# Editing a minibinder against a bacterial four helix bundle protein

The target is a four helix bundle protein from bacteria.

Target sequence: MDTFAHEVYDLTRAFPKDEIYGITSQLRRASLSVVLNYVEGYSRFKDKVHKNFLEISYGSLQESKYLLDFSHKEKYGNLDKYPVLIKLADDIGAMLWGIIRKI

Starting binder: MMKEILKKLKEDYERFKKLYEDVKKAFDHNDDPEDKYYYKVLLVMIEFVIAILEILIEVLEEEIES

Predicted starting complex, target first:
């Protein structure tokens, strides 16, 4: 059973080009969204909606972190950089959550 | 296709490197503690994006060569 599961895993591990495009596009959009929504939320700190934009930034950060973790586990790209970026995402998340919870 | 996406990633990369420099100037010249904290968090976020773009550019360049 372990040999069969390993063989199936190896056959399905081929990384088709459309999946590479999909992950690249998703990670690009999620990571850009972290910055853009943070700036929008801060520019609106006098408005009732500022917290919503900060929460969207936080969600985009979590999506980015998920995609980085997925990419690392699937051995997509440069594996040495993912653990550092995941830790950086955690640090940013702590700072951002600290801001959000005080609103 | 891949070349178009790669071009877009490189454009984003240059834009965010420029943004980092602009925000860094704002951070360095700001004396308000709340504004400085805002810029500090923003600088770290921009570094995060830049590092991700570098990875994505590297991945696509390797795929084009294969």
């Amino acid at each position: 059973m372990d040999t069969f599961a390993h063989e199936v895993y190896d056959l399905t591990r081929a990384f088709p080009k459309d999946e590479i495009y999909g992950i690249t596009s998703q990670l690009r959009r999620a990571s850009l969204s972290v910055v853009l929504n943070y700036v929008e939320g801060y520019s609106r700190f006098k408005d009732k909606v500022h917290k919503n934009f900060l929460e969207i930034s936080y969600g985009s950060l979590q999506e980015s972190k998920y995609l980085l973790d997925f990419s690392h586990k699937e051995k997509y790209g440069n594996l040495d950089k993912y653990p550092v970026l995941i830790k950086l995402a955690d640090d940013i998340g702590a700072m951002l959550w600290g801001i959000i919870r005080k609103i | 296709m891949m070349k178009e996406i790669l071009k877009k990633l490189k454009e984003d990369y240059e834009r965010f490197k420029k943004l980092y420099e602009d925000v860094k100037k704002a951070f360095d010249h700001n004396d308000d503690p709340e504004d400085k904290y805002y810029y500090k968090v923003l600088l770290v976020m921009i570094e995060f994006v830049i590092a991700i773009l570098e990875i994505l550019i590297e991945v696509l360049e390797e795929e084009i060569e294969s």

All structures and changes in binding described here come from prediction, not measurement.

## Step 1: Phe48Val/Ile52Tyr

With Phe48Val/Ile52Tyr, both in the binder's second helix, predicted binding is far weaker than for the parent, here the starting design. The parent's Phe48 fills a hydrophobic pocket lined by target Leu61, Ser64, Leu68, Leu85, Leu88, Ala89 and Ile92, while its Ile52 lies against target Leu27, Ser31 and Leu68. The variant cannot be placed reliably, so its contacts are unknown. Valine may underfill the pocket, and tyrosine may crowd the neighboring site.

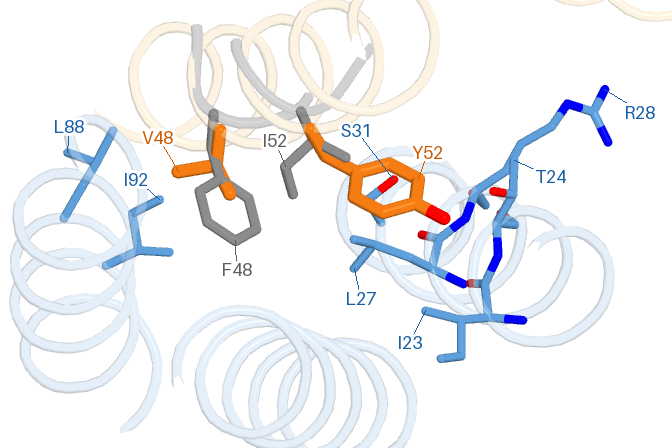
Phe48Val/Ile52Tyr laid onto the parent's pose near target Leu27, Ser31, Leu88 and Ile92, with old side chains gray, new ones orange and target residues blue. The close-ups each come from a single predicted structure, whose polar contacts are dashed; the description keeps to bonds found in a majority of the models.

## Step 2: Phe16Leu/Glu63Asp

Phe16Leu/Glu63Asp leaves predicted affinity about the same, and the parent stays. In binder helix 1, Phe16 covers target Leu32 and Val35, whereas leucine only grazes Leu32. Near the end of helix 2, the shorter Asp63 loosens the contact with target Ile20. Neither contact seems essential in its original form.

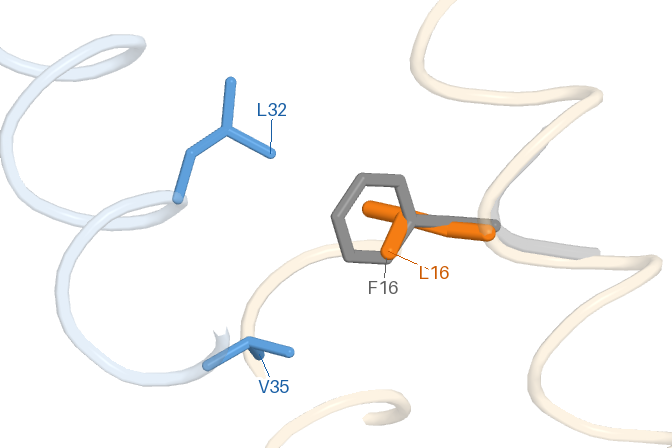
Phe16Leu beside target Leu32 and Val35.

## Step 3: Phe48Val/Glu63Thr

Phe48Val/Glu63Thr underperforms the parent in silico. Of the target pocket that held the ring, valine reaches only Leu88 and Ile92, and binder Val44 and Met45 lose target Met95 and Leu96, respectively. Binder Thr63 still meets target Ile20 and adds Lys17, so the underfilled pocket is the likelier cause.

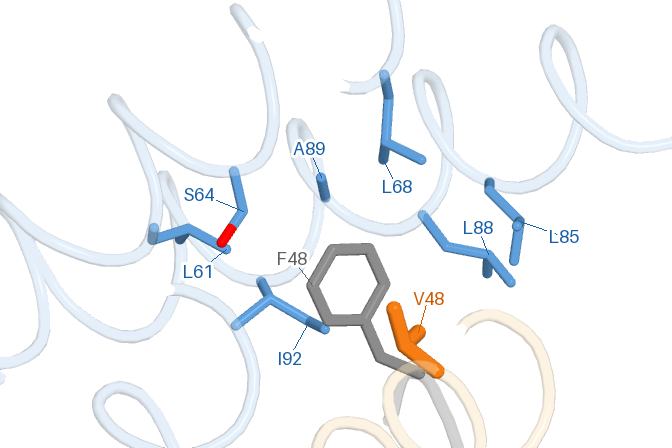
Phe48Val among target Leu61, Leu68, Leu85, Leu88 and Ile92.

## Step 4: Phe16Tyr/Val59Asp

Phe16Tyr/Val59Asp comes out far behind in the prediction. Binder Tyr16 keeps the contacts with target Leu32 and Val35. Late in helix 2, Val59 only brushes target Ile20, Tyr76 and Gly77; aspartate instead hydrogen bonds to the backbone of target Gly77 and Asn78. Those bonds may not repay the cost of stripping water from a carboxylate, though the tyrosine's hydroxyl could also be unwelcome beside a nonpolar patch.

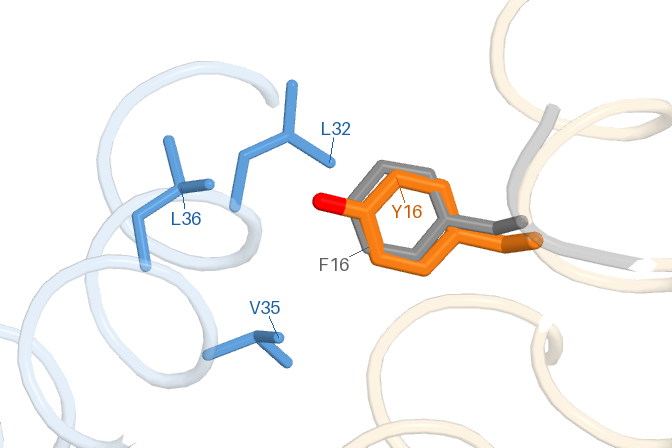
Phe16Tyr next to target Leu32, Val35 and Leu36.

## Step 5: Met2Leu/Glu58Asp

Predicted binding is essentially unchanged by Met2Leu/Glu58Asp, so the parent is retained. At the start of binder helix 1, leucine rests on target Lys17 and Tyr21 as methionine did. In helix 2, Asp58 loses the salt bridge that the longer glutamate made with target Lys81. That bridge appears to contribute little, as is common for ion pairs near solvent.

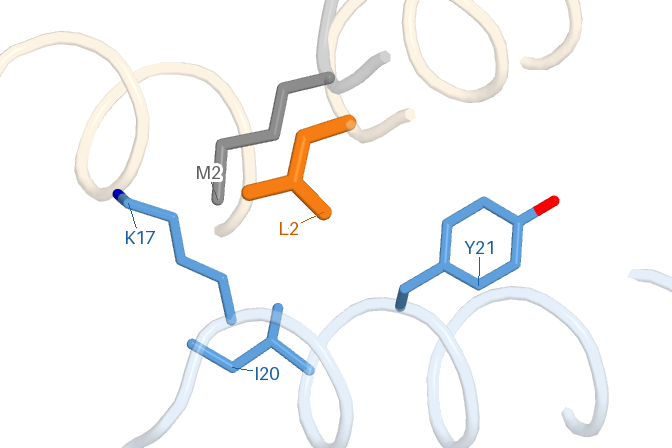
Met2Leu with target Lys17, Ile20 and Tyr21.

## Step 6: Lys8Tyr/Val59Leu

Lys8Tyr/Val59Leu comes out level with the parent in the prediction and is not kept. In binder helix 1, Lys8 lies along target Arg28, which tyrosine hardly reaches. Binder Leu59 sits more firmly than valine on target Ile20, Tyr76 and Gly77, but the binder's Ile55 loses target Tyr82 and its Glu58 loses the bridge to target Lys81. Gains and losses may cancel.

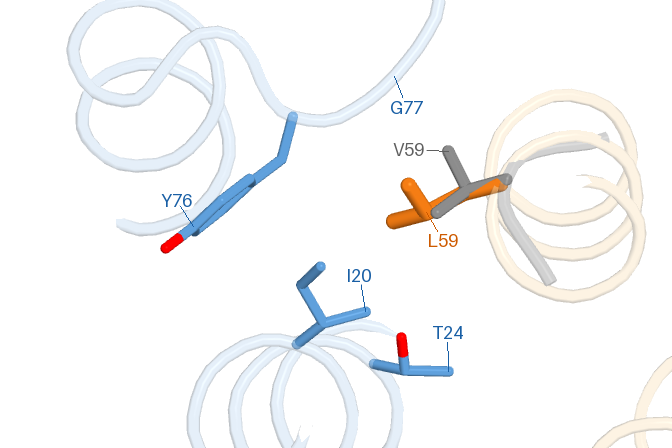
Val59Leu near target Ile20, Thr24, Tyr76 and Gly77.

## Step 7: Val41Ile/Glu63Pro

For Val41Ile/Glu63Pro, predicted affinity is lower. In binder helix 2, Ile41 keeps valine's contacts with target Tyr38 and Met95 and adds Ile99. Binder Pro63 gives up target Ile20 and, lacking a backbone NH, may fray the end of the helix. That could outweigh the added packing, but the edits are not tested separately.

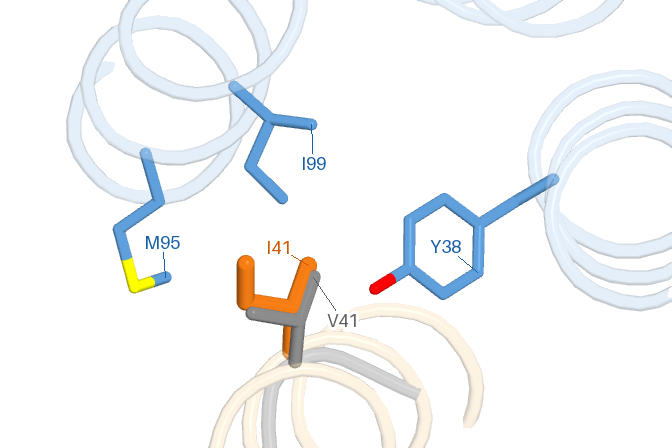
Val41Ile against target Tyr38, Met95 and Ile99.

## Step 8: Ile52Val/Leu56Ala

Ile52Val/Leu56Ala, a turn apart in binder helix 2, performs about like the parent in silico, and the parent stands. Val52 retains target Leu27, Ser31 and Leu68 and picks up Leu85. Ala56 keeps target Thr24 but loses Leu27 and Arg28. Binder Val59 and Glu63 gain contacts with target Thr24 and Lys17, respectively, perhaps compensating. This stretch seems to tolerate smaller nonpolar residues.

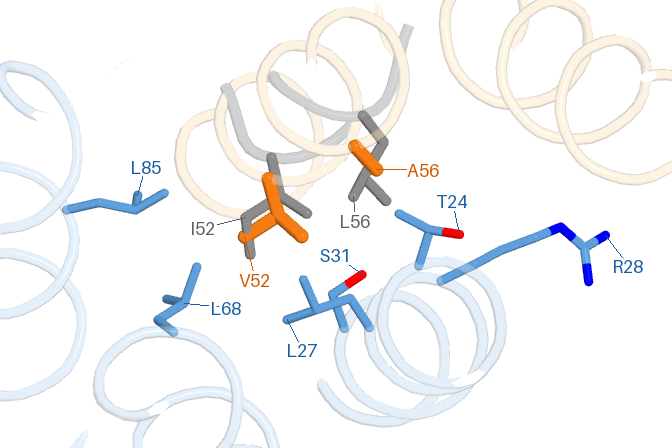
Ile52Val/Leu56Ala facing target Thr24, Leu27, Arg28, Ser31, Leu68 and Leu85.

## Step 9: Asp12Val/Glu58Arg

The Asp12Val/Glu58Arg variant is predicted to bind much more weakly. Valine in binder helix 1 removes Asp12's salt bridge to target Arg28. Binder Arg58 trades the bridge to target Lys81 for a hydrogen bond to the backbone of target Asn78. The binder shifts, losing its contact with target Tyr21 too. Since losing the Lys81 bridge was tolerated earlier, suspicion falls on the missing Asp12, the new positive charge at 58, or both.

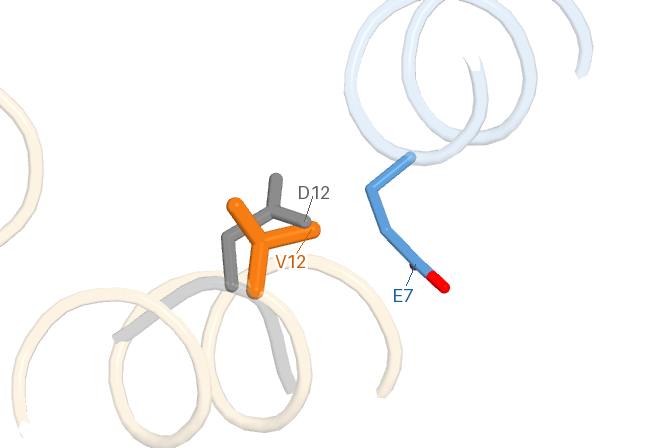
Asp12Val with target Glu7, the old binder laid onto the new pose.

## Step 10: Met45Gln/Leu56Glu

Predicted binding is much weaker with Met45Gln/Leu56Glu. Midway along binder helix 2, Met45 nestles among target Val34, Tyr38, Ile92 and Leu96, while Leu56 covers target Thr24, Leu27 and Arg28. No dependable arrangement emerges for the variant. An amide and a carboxylate are probably costly to bury here. Alanine was tolerated at 56, so any harm there more likely reflects the glutamate than the missing leucine.

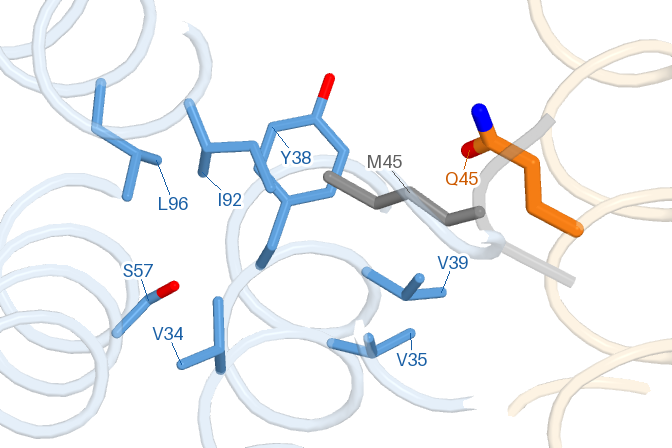
Met45Gln amid target Val34, Tyr38, Ile92 and Leu96.

## Step 11: Phe16Tyr/Leu56His

Phe16Tyr/Leu56His comes out behind the parent in the prediction. Binder His56 hydrogen bonds to target Thr24 and Arg28 but leaves Leu27, and binder Tyr16 exchanges target Val35 for Leu11. The binder moves, bringing helix 1 against target Phe4 and Glu19 and breaking the bridge from binder Asp12 to target Arg28. The new contacts apparently fail to replace the old, and either edit could drive the move.

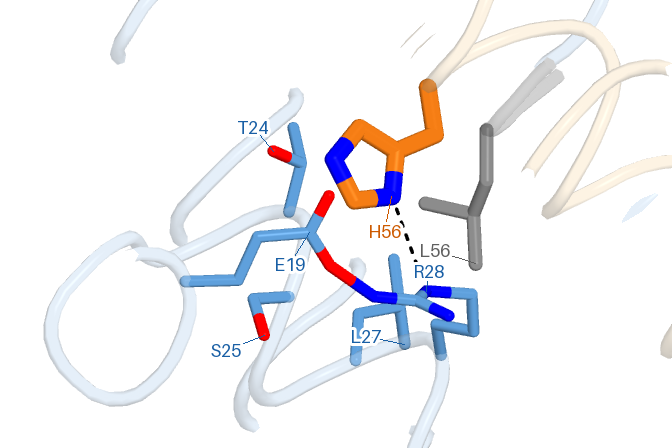
Leu56His near target Thr24, Ser25, Leu27 and Arg28.

## Step 12: Tyr38His/Leu60Val

Tyr38His/Leu60Val outperforms the parent in silico and becomes the new parent. Early in helix 2, the binder's Tyr38 lay against the target's Tyr38 and Tyr42, with a backbone hydrogen bond to the former. Histidine keeps that bond, adds another to target Tyr38, and packs against target Tyr42 and Ile99. Binder Val60 eases off target Thr24, while binder Met2 gains target Ile20. The compact, polar ring is a plausible source of the gain, though it is never tested alone.

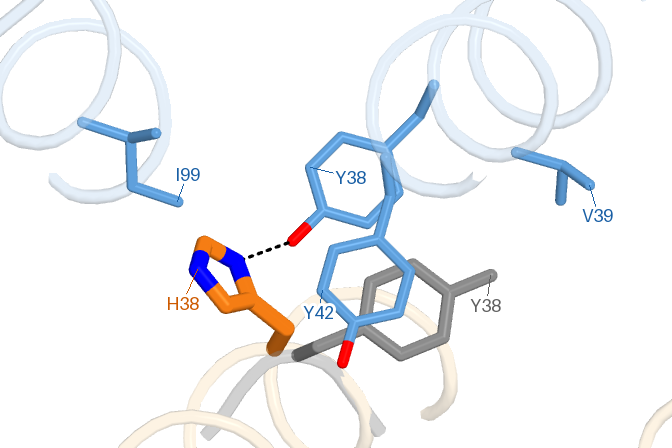
Binder Tyr38His with target Tyr38, Val39, Tyr42 and Ile99.

## Step 13: Met2Gln/Ile5Asn

Against the new parent, Met2Gln/Ile5Asn has lower predicted affinity. At the start of binder helix 1, Met2 covers target Ile20 and Tyr21, and Ile5 covers target Tyr21, Thr24 and Ser25. Gln2 merely skims Tyr21, and Asn5 offers just a hydrogen bond to Thr24. Together with the tolerated leucine at 2, this suggests that the target's aromatic ring prefers nonpolar neighbors.

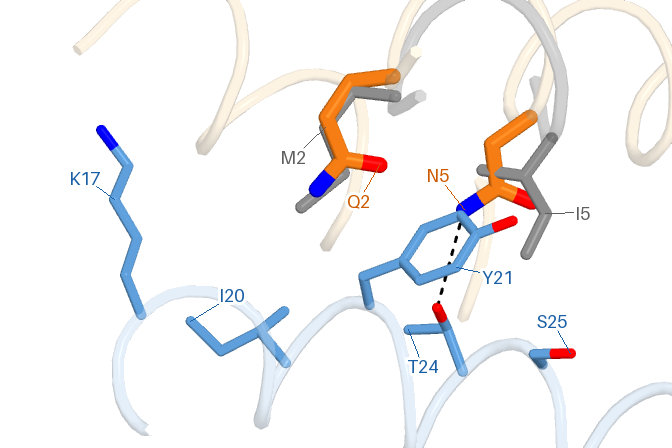
Met2Gln/Ile5Asn beside target Ile20, Tyr21, Thr24 and Ser25.

## Step 14: Asp12Gly/Leu42Glu

Asp12Gly/Leu42Glu underperforms by a wide margin in silico. Glycine removes the bridge to target Arg28 and may loosen binder helix 1. In helix 2, Leu42 touched target Tyr38 and Val39; glutamate keeps only Tyr38 and brings charge to a nonpolar surface. Binder His38 also loses its backbone hydrogen bond, and binder Ile46 loses target Val35. Both edits could contribute.

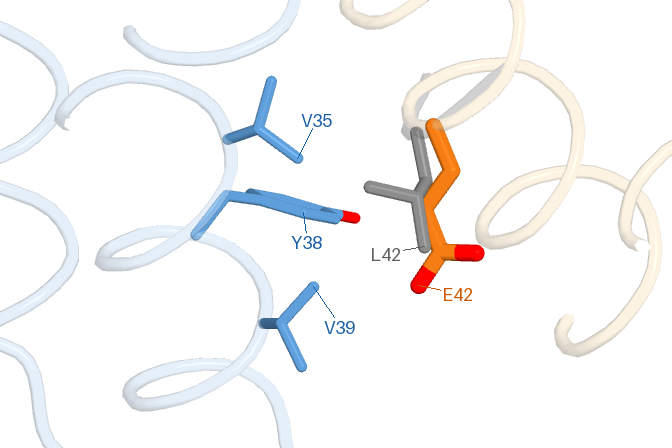
Leu42Glu by target Val35, Tyr38 and Val39.

## Step 15: Phe16Arg/Glu34Leu

With Phe16Arg/Glu34Leu, predicted affinity is far lower. Binder Arg16 loses target Val35 and scarcely meets Leu32, and helix 1 loosens from target Thr24, Ser25 and Arg28. Early in helix 2, Glu34 had no lasting target contact, and leucine only brushes target Phe45. Leucine at 16 shed similar packing without a predicted penalty, so arginine's charge or length is a likelier problem than the missing ring.

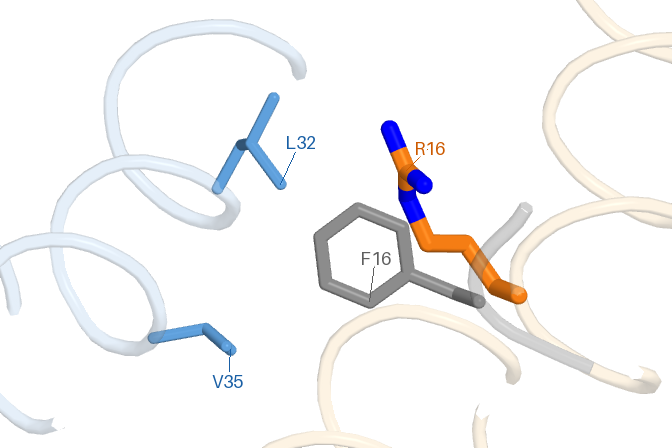
Phe16Arg alongside target Leu32 and Val35.

## Step 16: Ile55Leu/Val59Ile

Ile55Leu/Val59Ile is predicted to bind more tightly and is carried forward. In binder helix 2, Leu55 keeps isoleucine's contacts with target Lys81 and Tyr82, and Ile59 settles onto target Tyr76 and Gly77, which valine only brushed. Binder Val60 regains target Thr24, although binder Ile52 loses target Leu68. Better nonpolar fit may explain the gain. Leucine at 59 gave none in step 6, so exact shape or the accompanying edits probably matter.

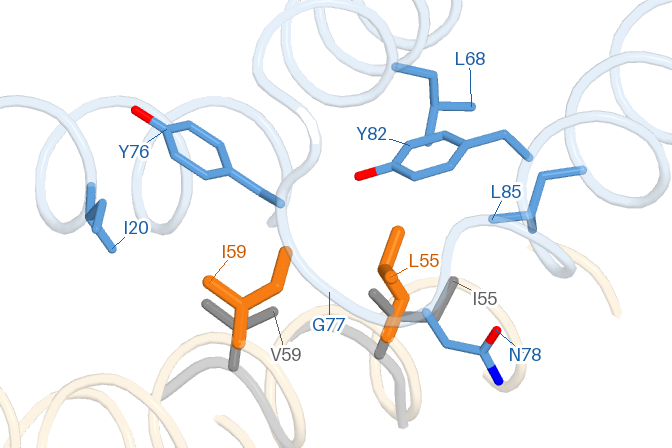
Ile55Leu/Val59Ile near target Tyr76, Gly77, Tyr82 and Leu85.

## Step 17: Leu9Arg/Tyr37Pro

Leu9Arg/Tyr37Pro falls far behind this parent in the prediction. In binder helix 1, Leu9 lay against target Thr24 and Arg28; arginine loses Thr24 and puts a like charge beside Arg28. Binder Pro37 abandons tyrosine's contact with target Ile99 and may distort helix 2. Repulsion and helix strain are both plausible, and a new bridge from binder Glu54 to target Lys81 does not make up the loss.

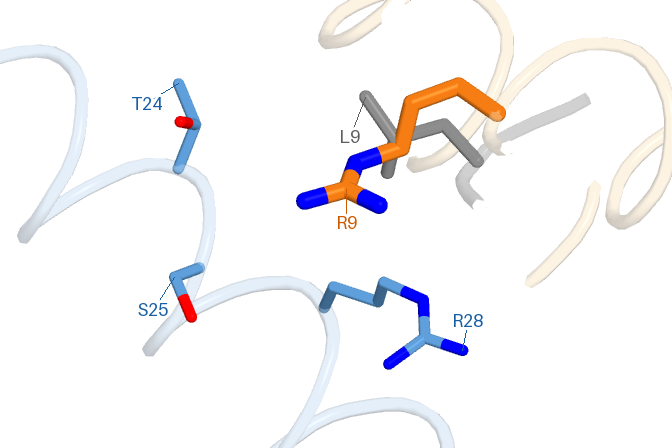
Leu9Arg next to target Thr24, Ser25 and Arg28.

## The final design

The best design is the one from step 16, carrying Tyr38His/Ile55Leu/Val59Ile/Leu60Val. Its predicted binding is far stronger than the starting binder's, and its interface is modelled with confidence.

Final binder: MMKEILKKLKEDYERFKKLYEDVKKAFDHNDDPEDKYHYKVLLVMIEFVIAILELLIEIVEEEIES

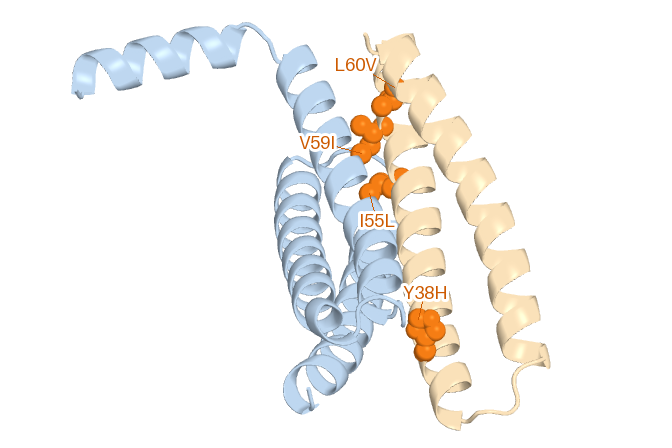
The final complex, with the target pale blue, the binder pale orange and the side chains that differ from the start as orange spheres.

## What this target wants

The predictions favor a nonpolar face along binder helix 2: a large hydrophobic residue like Phe48 in the pocket around target Leu61, Leu68 and Ile92, supported by Leu42 and Met45. Binder positions 52 and 56 accept smaller nonpolar residues. At the ends of this face, the favored combinations are His38, hydrogen bonding to target Tyr38, with Val60, and Leu55 with Ile59 against target Tyr82 and Tyr76.

On binder helix 1, the predictions favor nonpolar residues at 2, 5, 9 and 16, and Asp12 paired with target Arg28. The bridge from binder Glu58 to target Lys81 looks dispensable.

They disfavor shrinking Phe48, putting charged or polar groups on the nonpolar contacts even when hydrogen bonds result, placing arginine beside target Arg28, and introducing proline or glycine into the helices. Because every step pairs two edits, these preferences for individual positions remain inferences.